Scientist: The target is a PH domain-containing protein from Gordonia: MGNYSDLDRQEWIRGLSVHLADRADDAPWMTAVRIGDQSVTYGDLVDSLHGYRRVVDSHYMSVESAITAAVLHNIPSLAEMSPRDLARSMQEIVQWLGRDLGPIRSTLRSVV

The starting nanobody is: QVQLQESGGGLVQAGGSLRLSCAASGTGFTILHMGWYRQAPGKEREFVATIKSDGSTYYADSVKGRFTISRDNAKNTVYLQMNSLKPEDTAVYYCAVYVAPRSDPLGRYFYWGQGTQVTVSS

Here is the predicted structure of the unmutated complex.
């Protein structure tokens, strides 16, 4: 059950990171996410993403963790939410950022 | 490493003009965008204008028709001609370049100038 969903999610997340880089190359000034009166552009988001992936020690962050860190870095008001609200908001933000990639297969499919 | 040299800020009366410049130097990177952002006290930094490596230009709505961005490719220098200045244009203006390092062609980084003050008096 979980193994196929985990692989599909990992593949989707790798696609998302490529998509964000493409957006930033084209229009780094454009807003990627806005929460209240705080926002982050594609350029700043991708800059932070690469910064987190290049942490000095030998342990790299996963792509998903680096995206999460980059969002929190650029929209600090998210850290003021409860853990439950932050988890939900982050899922919504990741889905928003990847809205043009199509669904993650079995884990995000709507019940029909 | 990218190095940025900004110039051209200052004090000007409303309706006046200023020209900002920013020269990018260094090796080991490809410049994808060069542009300008500004930050007034108590506000988030906001986009003003950018020019892409292919010459395409983009402007914030608040400056369209008044500001013109241009580029001298031989000098890796971007210029912002600011005409019909208003007190609302008062801010610190930052040159920004978005680059891809040749040693890490998938990396993408902003480099920022130190900022130059533009003050438009009424």
């Amino acid at each position: 059950m979980g193994n196929y969903s985990d692989l599909d999610r990992q593949e989707w997340i790798r696609g998302l990171s490529v998509h964000l880089a493409d957006r930033a190359d084209d229009a780094p000034w454009m807003t990627a996410v806005r929460i209240g009166d705080q926002s982050v552009t594609y350029g700043d988001l991708v800059d932070s993403l690469h910064g987190y992936r290049r942490v000095v020690d030998s342990h790299y962050m996963s792509v998903e963790s680096a995206i999460t860190a980059a969002v929190l870095h650029n929209i600090p008001s998210l850290a003021e939410m409860s853990p439950r609200d932050l988890a939900r908001s982050m899922q919504e933000i990741v889905q928003w950022l990847g809205r043009d990639l199509g669904p993650i297969r079995s884990t995000l499919r709507s019940v029909v | 490493q990218v190095q940025l040299q900004e110039s051209g800020g200052g004090l000007v009366q409303a309706g006046g003009s200023l020209r900002l410049s920013c020269a990018a130097s260094g090796t080991g990177f490809t410049i994808l965008h060069m542009g300008w952002y500004r930050q007034a006290p108590g506000k988030e930094r906001e986009f003003v204008a950018t020019i892409k490596s292919d010459g395409s230009t983009y402007y914030a709505d608040s400056v369209k028709g008044r500001f013109t961005i241009s580029r001298d490719n031989a000098k890796n220098t971007v210029y912002l001609q600011m005409n019909s200045l208003k007190p609302e244009d008062t801010a610190v203006y930052y040159c920004a370049v978005y680059v891809a390092p040749r040693s890490d062609p998938l990396g993408r980084y902003f480099y920022w100038g130190q900022g130059t003050q533009v003050t438009v008096s009424s």

Colleague: All structures and outcomes here are computed predictions, and none is confirmed by experiment.

Scientist: What does H33Y+K52L+Y98L do to the binder? Its H33 in CDR1 touches target P28 and W29 and hydrogen-bonds to the D25 backbone. K52 in CDR2 pairs with target D26, and Y98 in CDR3 rests on target A24, P28 and G43.

Colleague: It underperforms in silico, so the start remains the incumbent. No reliable pose emerges, though losing a salt bridge and an aromatic ring may contribute.

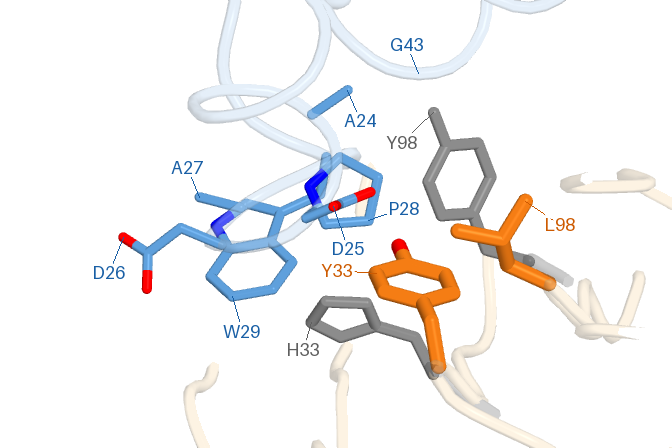
H33Y and Y98L near target D25, P28 and W29, with old side chains gray, new ones orange and target residues blue. Throughout, dashed lines are the polar contacts of just the one model drawn; some don't hold up in repeat predictions, and the text doesn't count them.

Scientist: And D104E+L106I in CDR3? D104 forms a salt bridge with target R54, and L106's backbone hydrogen-bonds to target H50.

Colleague: The predicted effect is positive, making this the incumbent. Both interactions persist, and the binder's framework Y37 now meets target W29. Longer glutamate may reach the arginine more comfortably, but either change could be responsible.

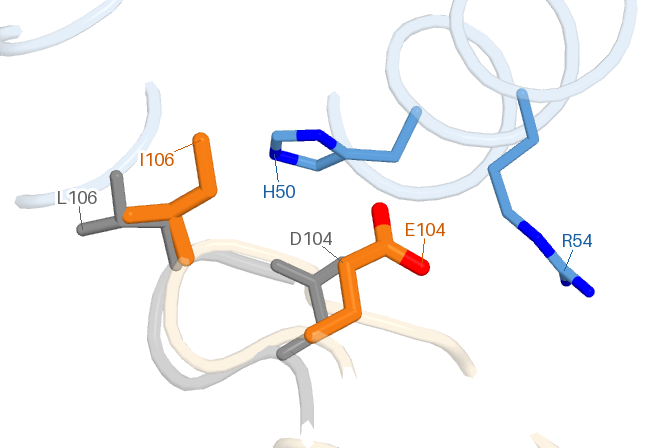
D104E and L106I beside target H50 and R54.

Scientist: What about Y109K+F110Y, also in CDR3? Y109 lies against target D47 and H50. F110 covers target P28, G43 and D44, and its backbone bonds to D47.

Colleague: Predicted binding is much weaker, with no dependable placement. Lysine may be a poor substitute for a broad ring against the helix.

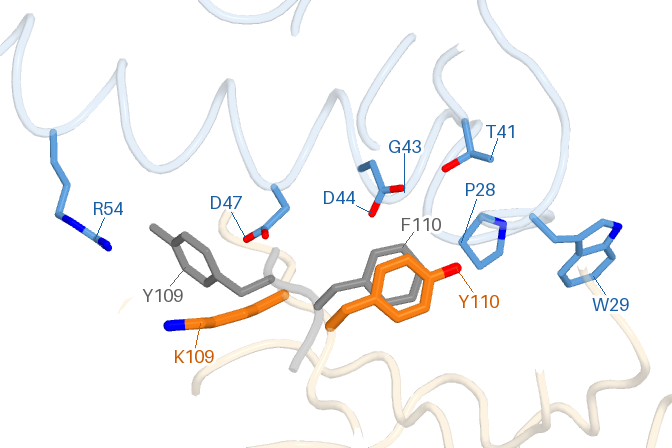
Y109K and F110Y near target P28, D44, D47 and R54.

Scientist: Suppose we take E104D+Y109F+F110D, shortening target R54's partner and altering both of those rings?

Colleague: The calculation strongly disfavors it and leaves the pose uncertain. Aspartate at 104 was tolerated at the start, so I suspect the lost hydroxyl at 109, or repulsion between D110 and target D44 and D47.

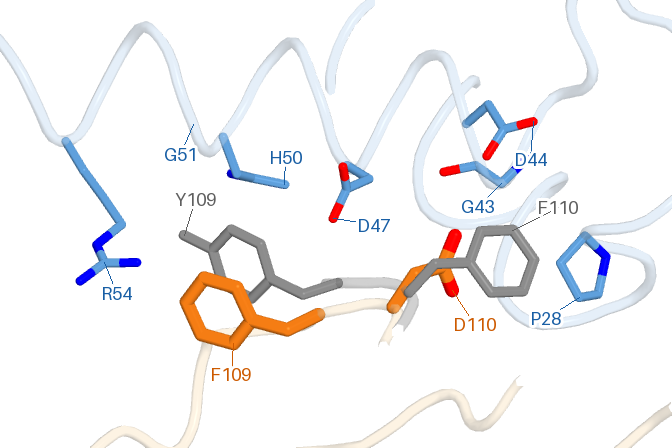
Y109F and F110D near target D44, D47 and H50.

Scientist: How does R108Q+Y109I fare? R108 in CDR3 forms a salt bridge with target D25 and leans on V46, while Y109 contacts target D47 and H50.

Colleague: It is expected to be a far weaker binder. Its position is unresolved, plausibly because a charge pair and a flat contact surface disappear together.

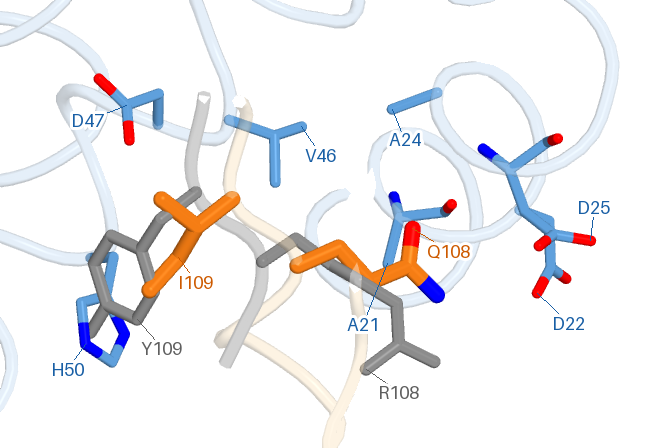
R108Q and Y109I near target D25, V46 and H50.

Scientist: Consider H33W+F110M. Both original rings touch target P28, with H33 also meeting W29 and F110 meeting G43 and D44.

Colleague: This underperforms badly in silico, without a trustworthy pose. Tryptophan might crowd its site, or flexible methionine might cover the helix less well than a ring.

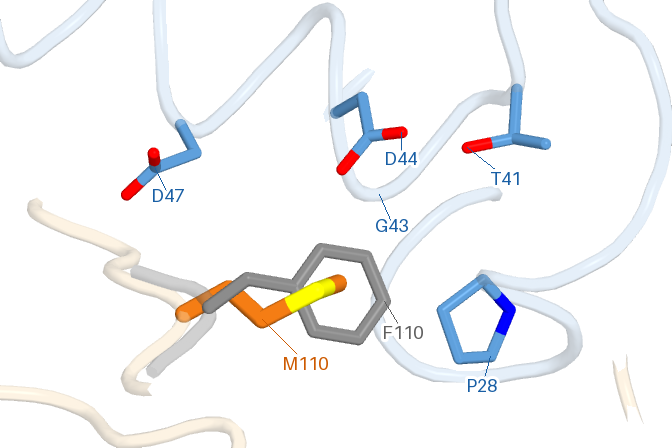
F110M near target P28, G43 and D44.

Scientist: What happens with E104T+I106L+G107A in CDR3? E104 pairs with target R54, I106's backbone bonds to target H50, and G107 only grazes that histidine.

Colleague: The predicted effect is strongly negative, and the binder finds no clear seat. Leucine merely restores the starting residue, so likelier causes are the lost charge or a loop that needs glycine's flexibility.

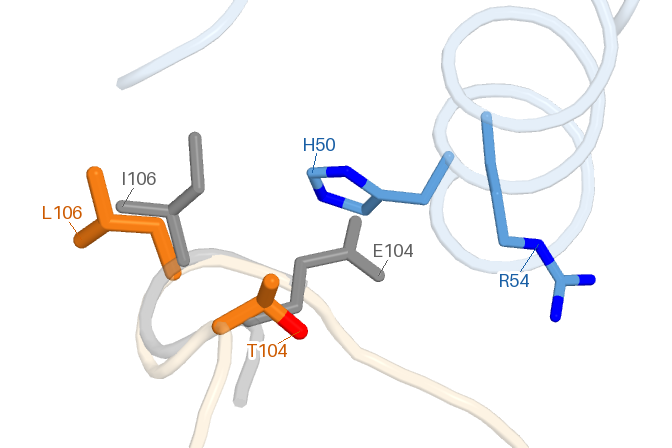
E104T and I106L beside target H50 and R54.

Scientist: And Y98L+G107R? That replaces the ring on target A24, P28 and G43, and the glycine skimming target H50.

Colleague: Predicted binding is far weaker, with no convincing arrangement. Leucine may underfill the ring's place, and arginine could distort the loop.

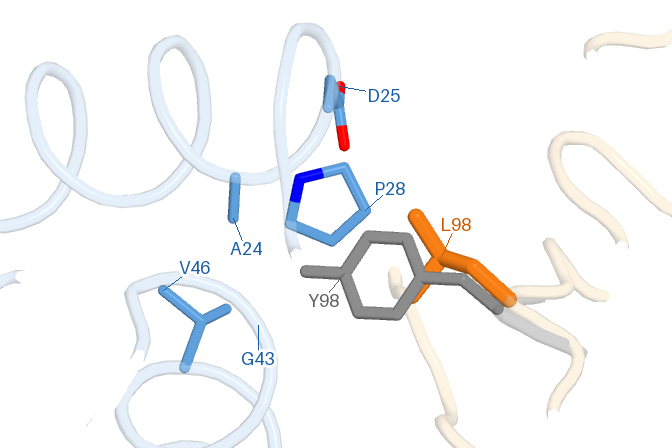
Y98L near target A24, P28 and G43.

Scientist: What of G107E+R108L+Y109H? These neighbors face target H50, D25 and V46, and D47 and H50, respectively.

Colleague: The calculation heavily disfavors this mutant and cannot place it reliably. Leucine cannot pair with target D25, but the other changes could matter just as much.

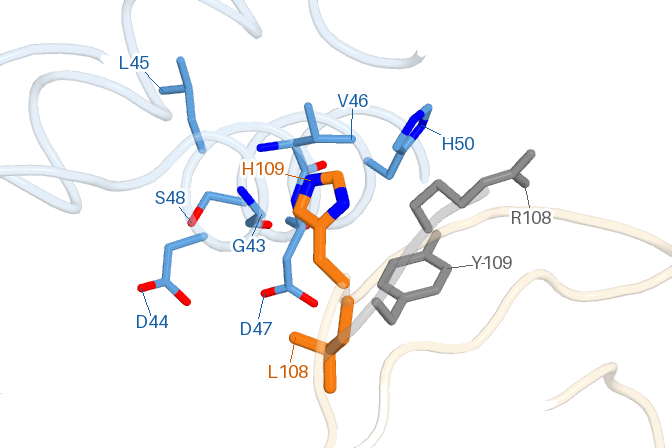
R108L and Y109H near target V46, D47 and H50.

Scientist: How about Y98F+F110Y, moving a hydroxyl between the two rings that share target P28 and G43?

Colleague: It outperforms the incumbent in silico and replaces it. F98 keeps its contacts and adds target V46. Y110 trades target P28 for packing against D47, retaining its backbone bond, and the binder's framework R45 pairs with target D44.

Phenylalanine plausibly suits the nonpolar patch and tyrosine the acidic one, though their effects aren't separated. This also suggests Y109K was the liability in Y109K+F110Y.

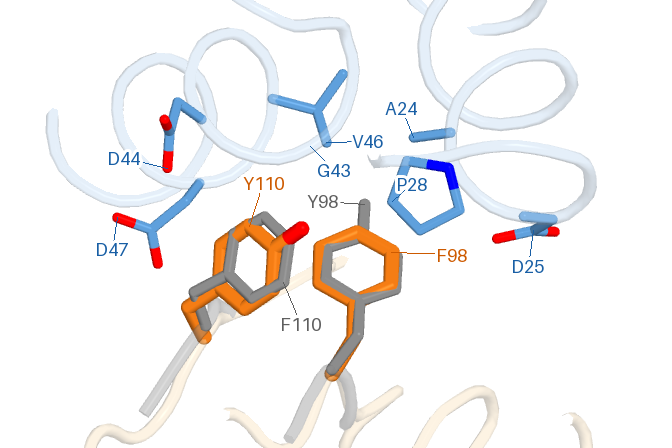
Y98F and F110Y near target P28, G43, V46 and D47.

Scientist: What does L32M+Y109T do? L32 in CDR1 just brushes target D25. Y109 now lies along target H50 and R54, hydrogen-bonding to the former's backbone and to the latter.

Colleague: It is expected to be a much weaker binder, with no settled pose. Threonine has a hydroxyl but probably lacks the reach to replace tyrosine.

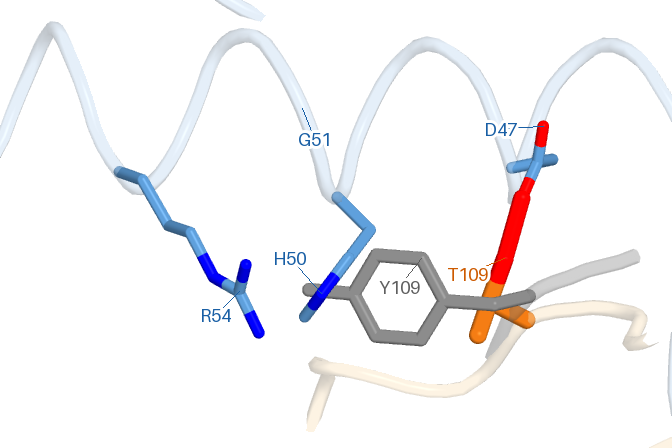
Y109T near target D47, H50 and R54.

Scientist: And L32Y+R108P? L32 hardly meets target D25, whereas R108 pairs with it and lies against target V46 and H50.

Colleague: The calculation disfavors it by a wide margin, and the pose is uncertain. Proline removes the charge and constrains the backbone, making it the likelier cause.

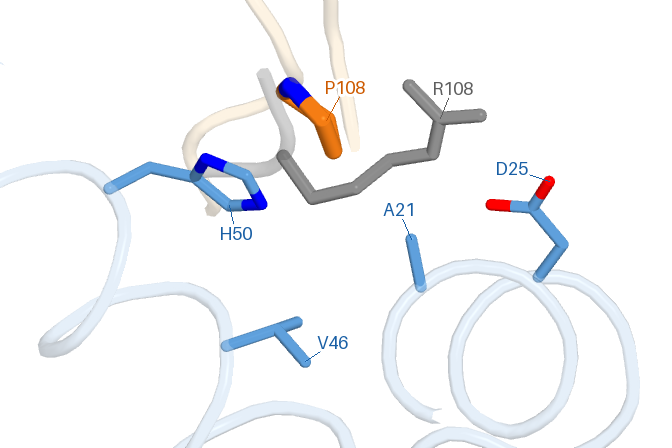
R108P near target D25, V46 and H50.

Scientist: What about F29Y+H33Y+A100R? Neither F29 in CDR1 nor A100 in CDR3 has a lasting target contact. H33 touches target P28 and W29 and bonds to the D25 backbone.

Colleague: Predicted binding is stronger, so this becomes the incumbent. Y33 hydrogen-bonds to the backbones of both target D25 and D26 and contacts D25, P28 and W29, although the binder's K52 loses its salt bridge. Y29 and R100 still make no steady contact.

Tyrosine's reach may explain the gain, but indirect help from the other two is possible. H33Y also appeared in the first mutant, which points to K52L or Y98L as the problem there.

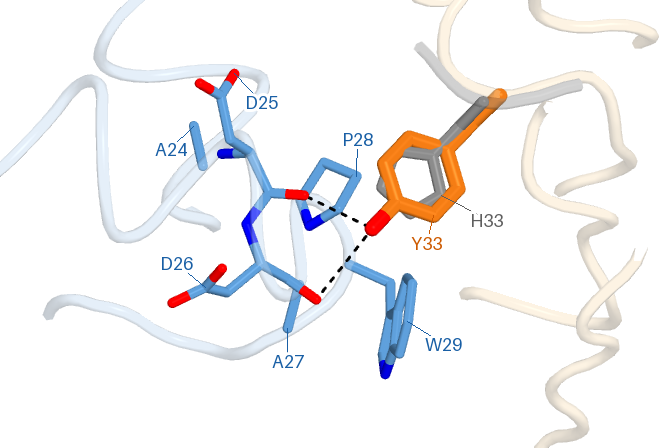
H33Y near target D25, D26, P28 and W29.

Scientist: Now T50L+E104D? The binder's T50 in CDR2 touches target W29, and E104 pairs with target R54.

Colleague: The predicted effect is about neutral, so the incumbent stays. L50 still meets W29, while D104 switches to target R53. I106 gains target V18 and R53, and R108 gains target A21. However, framework E44 loses its hydrogen bonds to target S39, and R108 its backbone bond to target H50. Gains and losses may cancel.

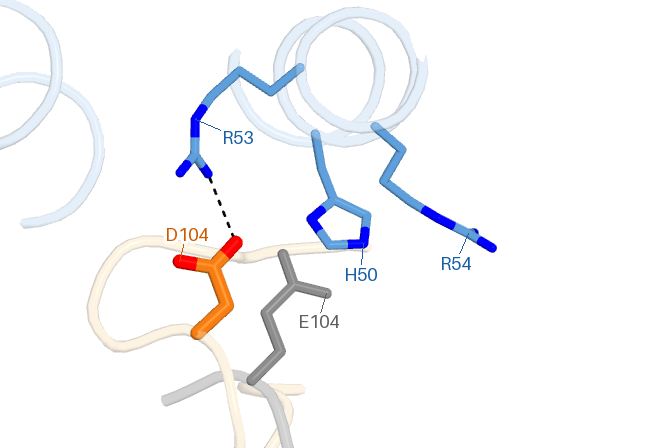
E104D beside target H50, R53 and R54.

Scientist: How does F98R+G107N compare? F98 sits on target A24, P28, G43 and V46, and G107 lightly touches target H50.

Colleague: It underperforms severely in silico, with no credible placement. A charge probably suits that nonpolar patch poorly, and the loop again loses its glycine.

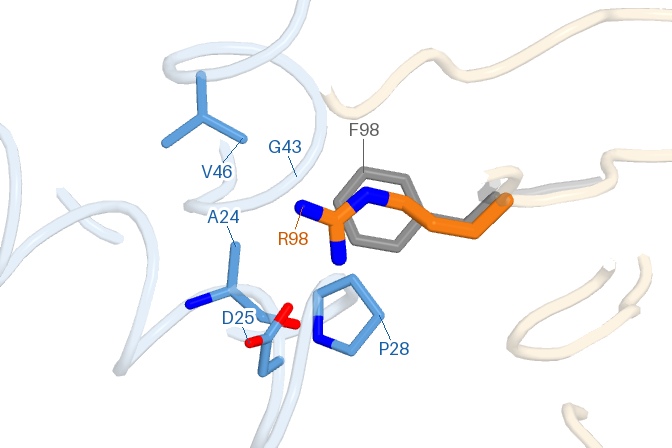
F98R near target A24, P28, G43 and V46.

Scientist: And F98H+Y109L, changing the ring on that patch and the tyrosine against target H50 and R54?

Colleague: Predicted binding is much weaker, and the pose is unresolved. Histidine is smaller and more polar than phenylalanine, and leucine cannot supply tyrosine's hydrogen bond to R54. Either could be costly.

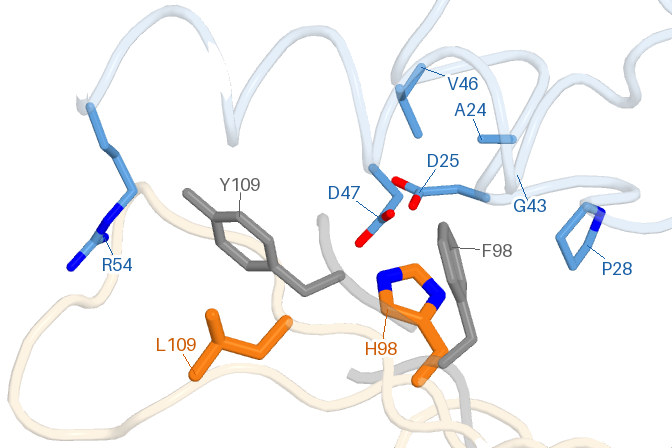
F98H and Y109L near target P28, V46, D47 and R54.

Scientist: What about T50Y+K52R+F98Y? T50 meets target W29, K52 now scarcely reaches target D25, and F98 covers the nonpolar patch.

Colleague: The predicted effect is sharply negative, with no reliable pose. Earlier designs accommodated Y98, so crowding from the larger CDR2 residues seems more likely.

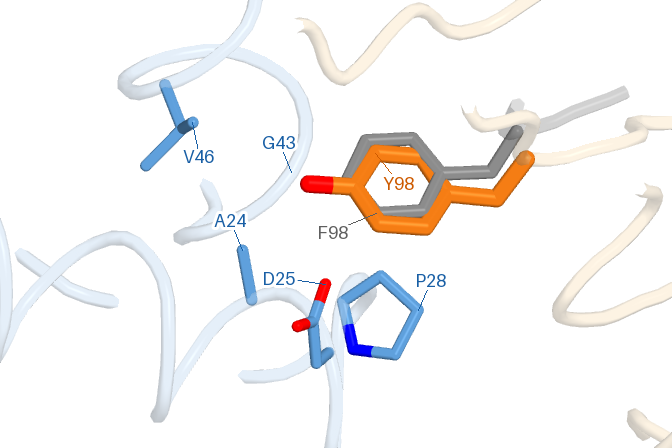
F98Y near target A24, P28, G43 and V46.

Scientist: Which design comes out best?

Colleague: The incumbent carrying F29Y+H33Y+Y98F+A100R+D104E+L106I+F110Y: QVQLQESGGGLVQAGGSLRLSCAASGTGYTILYMGWYRQAPGKEREFVATIKSDGSTYYADSVKGRFTISRDNAKNTVYLQMNSLKPEDTAVYYCAVFVRPRSEPIGRYYYWGQGTQVTVSS

It is expected to be a far stronger binder than the start, though its modelled interface is only moderately confident.

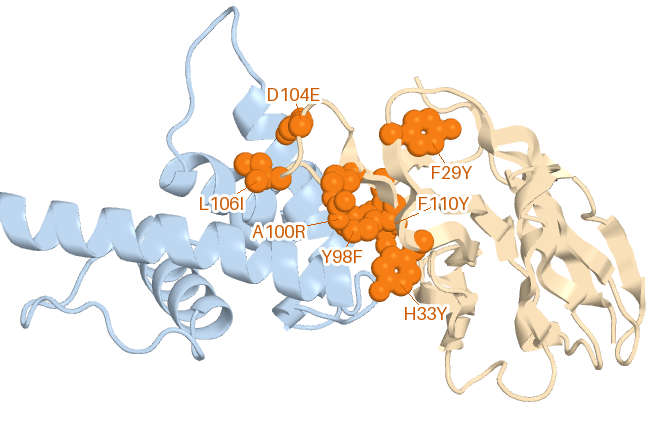
The final complex, with the target pale blue, the binder pale orange and side chains that differ from the start as orange spheres.

Scientist: So what does this target want from a binder?

Colleague: The predictions favor aromatic rings supported by a few charge pairs. On the binder, that means phenylalanine at 98 over target A24, P28, G43 and V46, and tyrosines at 33 beside target D25 to W29, at 109 against target H50 and R54, and at 110 against target D44 and D47.

They also favor R108 opposite target D25 and an acid at 104 near target R54. The binder's F47, T50 and Y58 surround target W29, and its E44 bonds to target S39.

They disfavor mutants that replace G107, R108 or Y109, put leucine, arginine or histidine at 98, remove the ring at 110, or add aromatic bulk at 50. Since every mutant combines changes, these preferences are inferred from the pattern as a whole.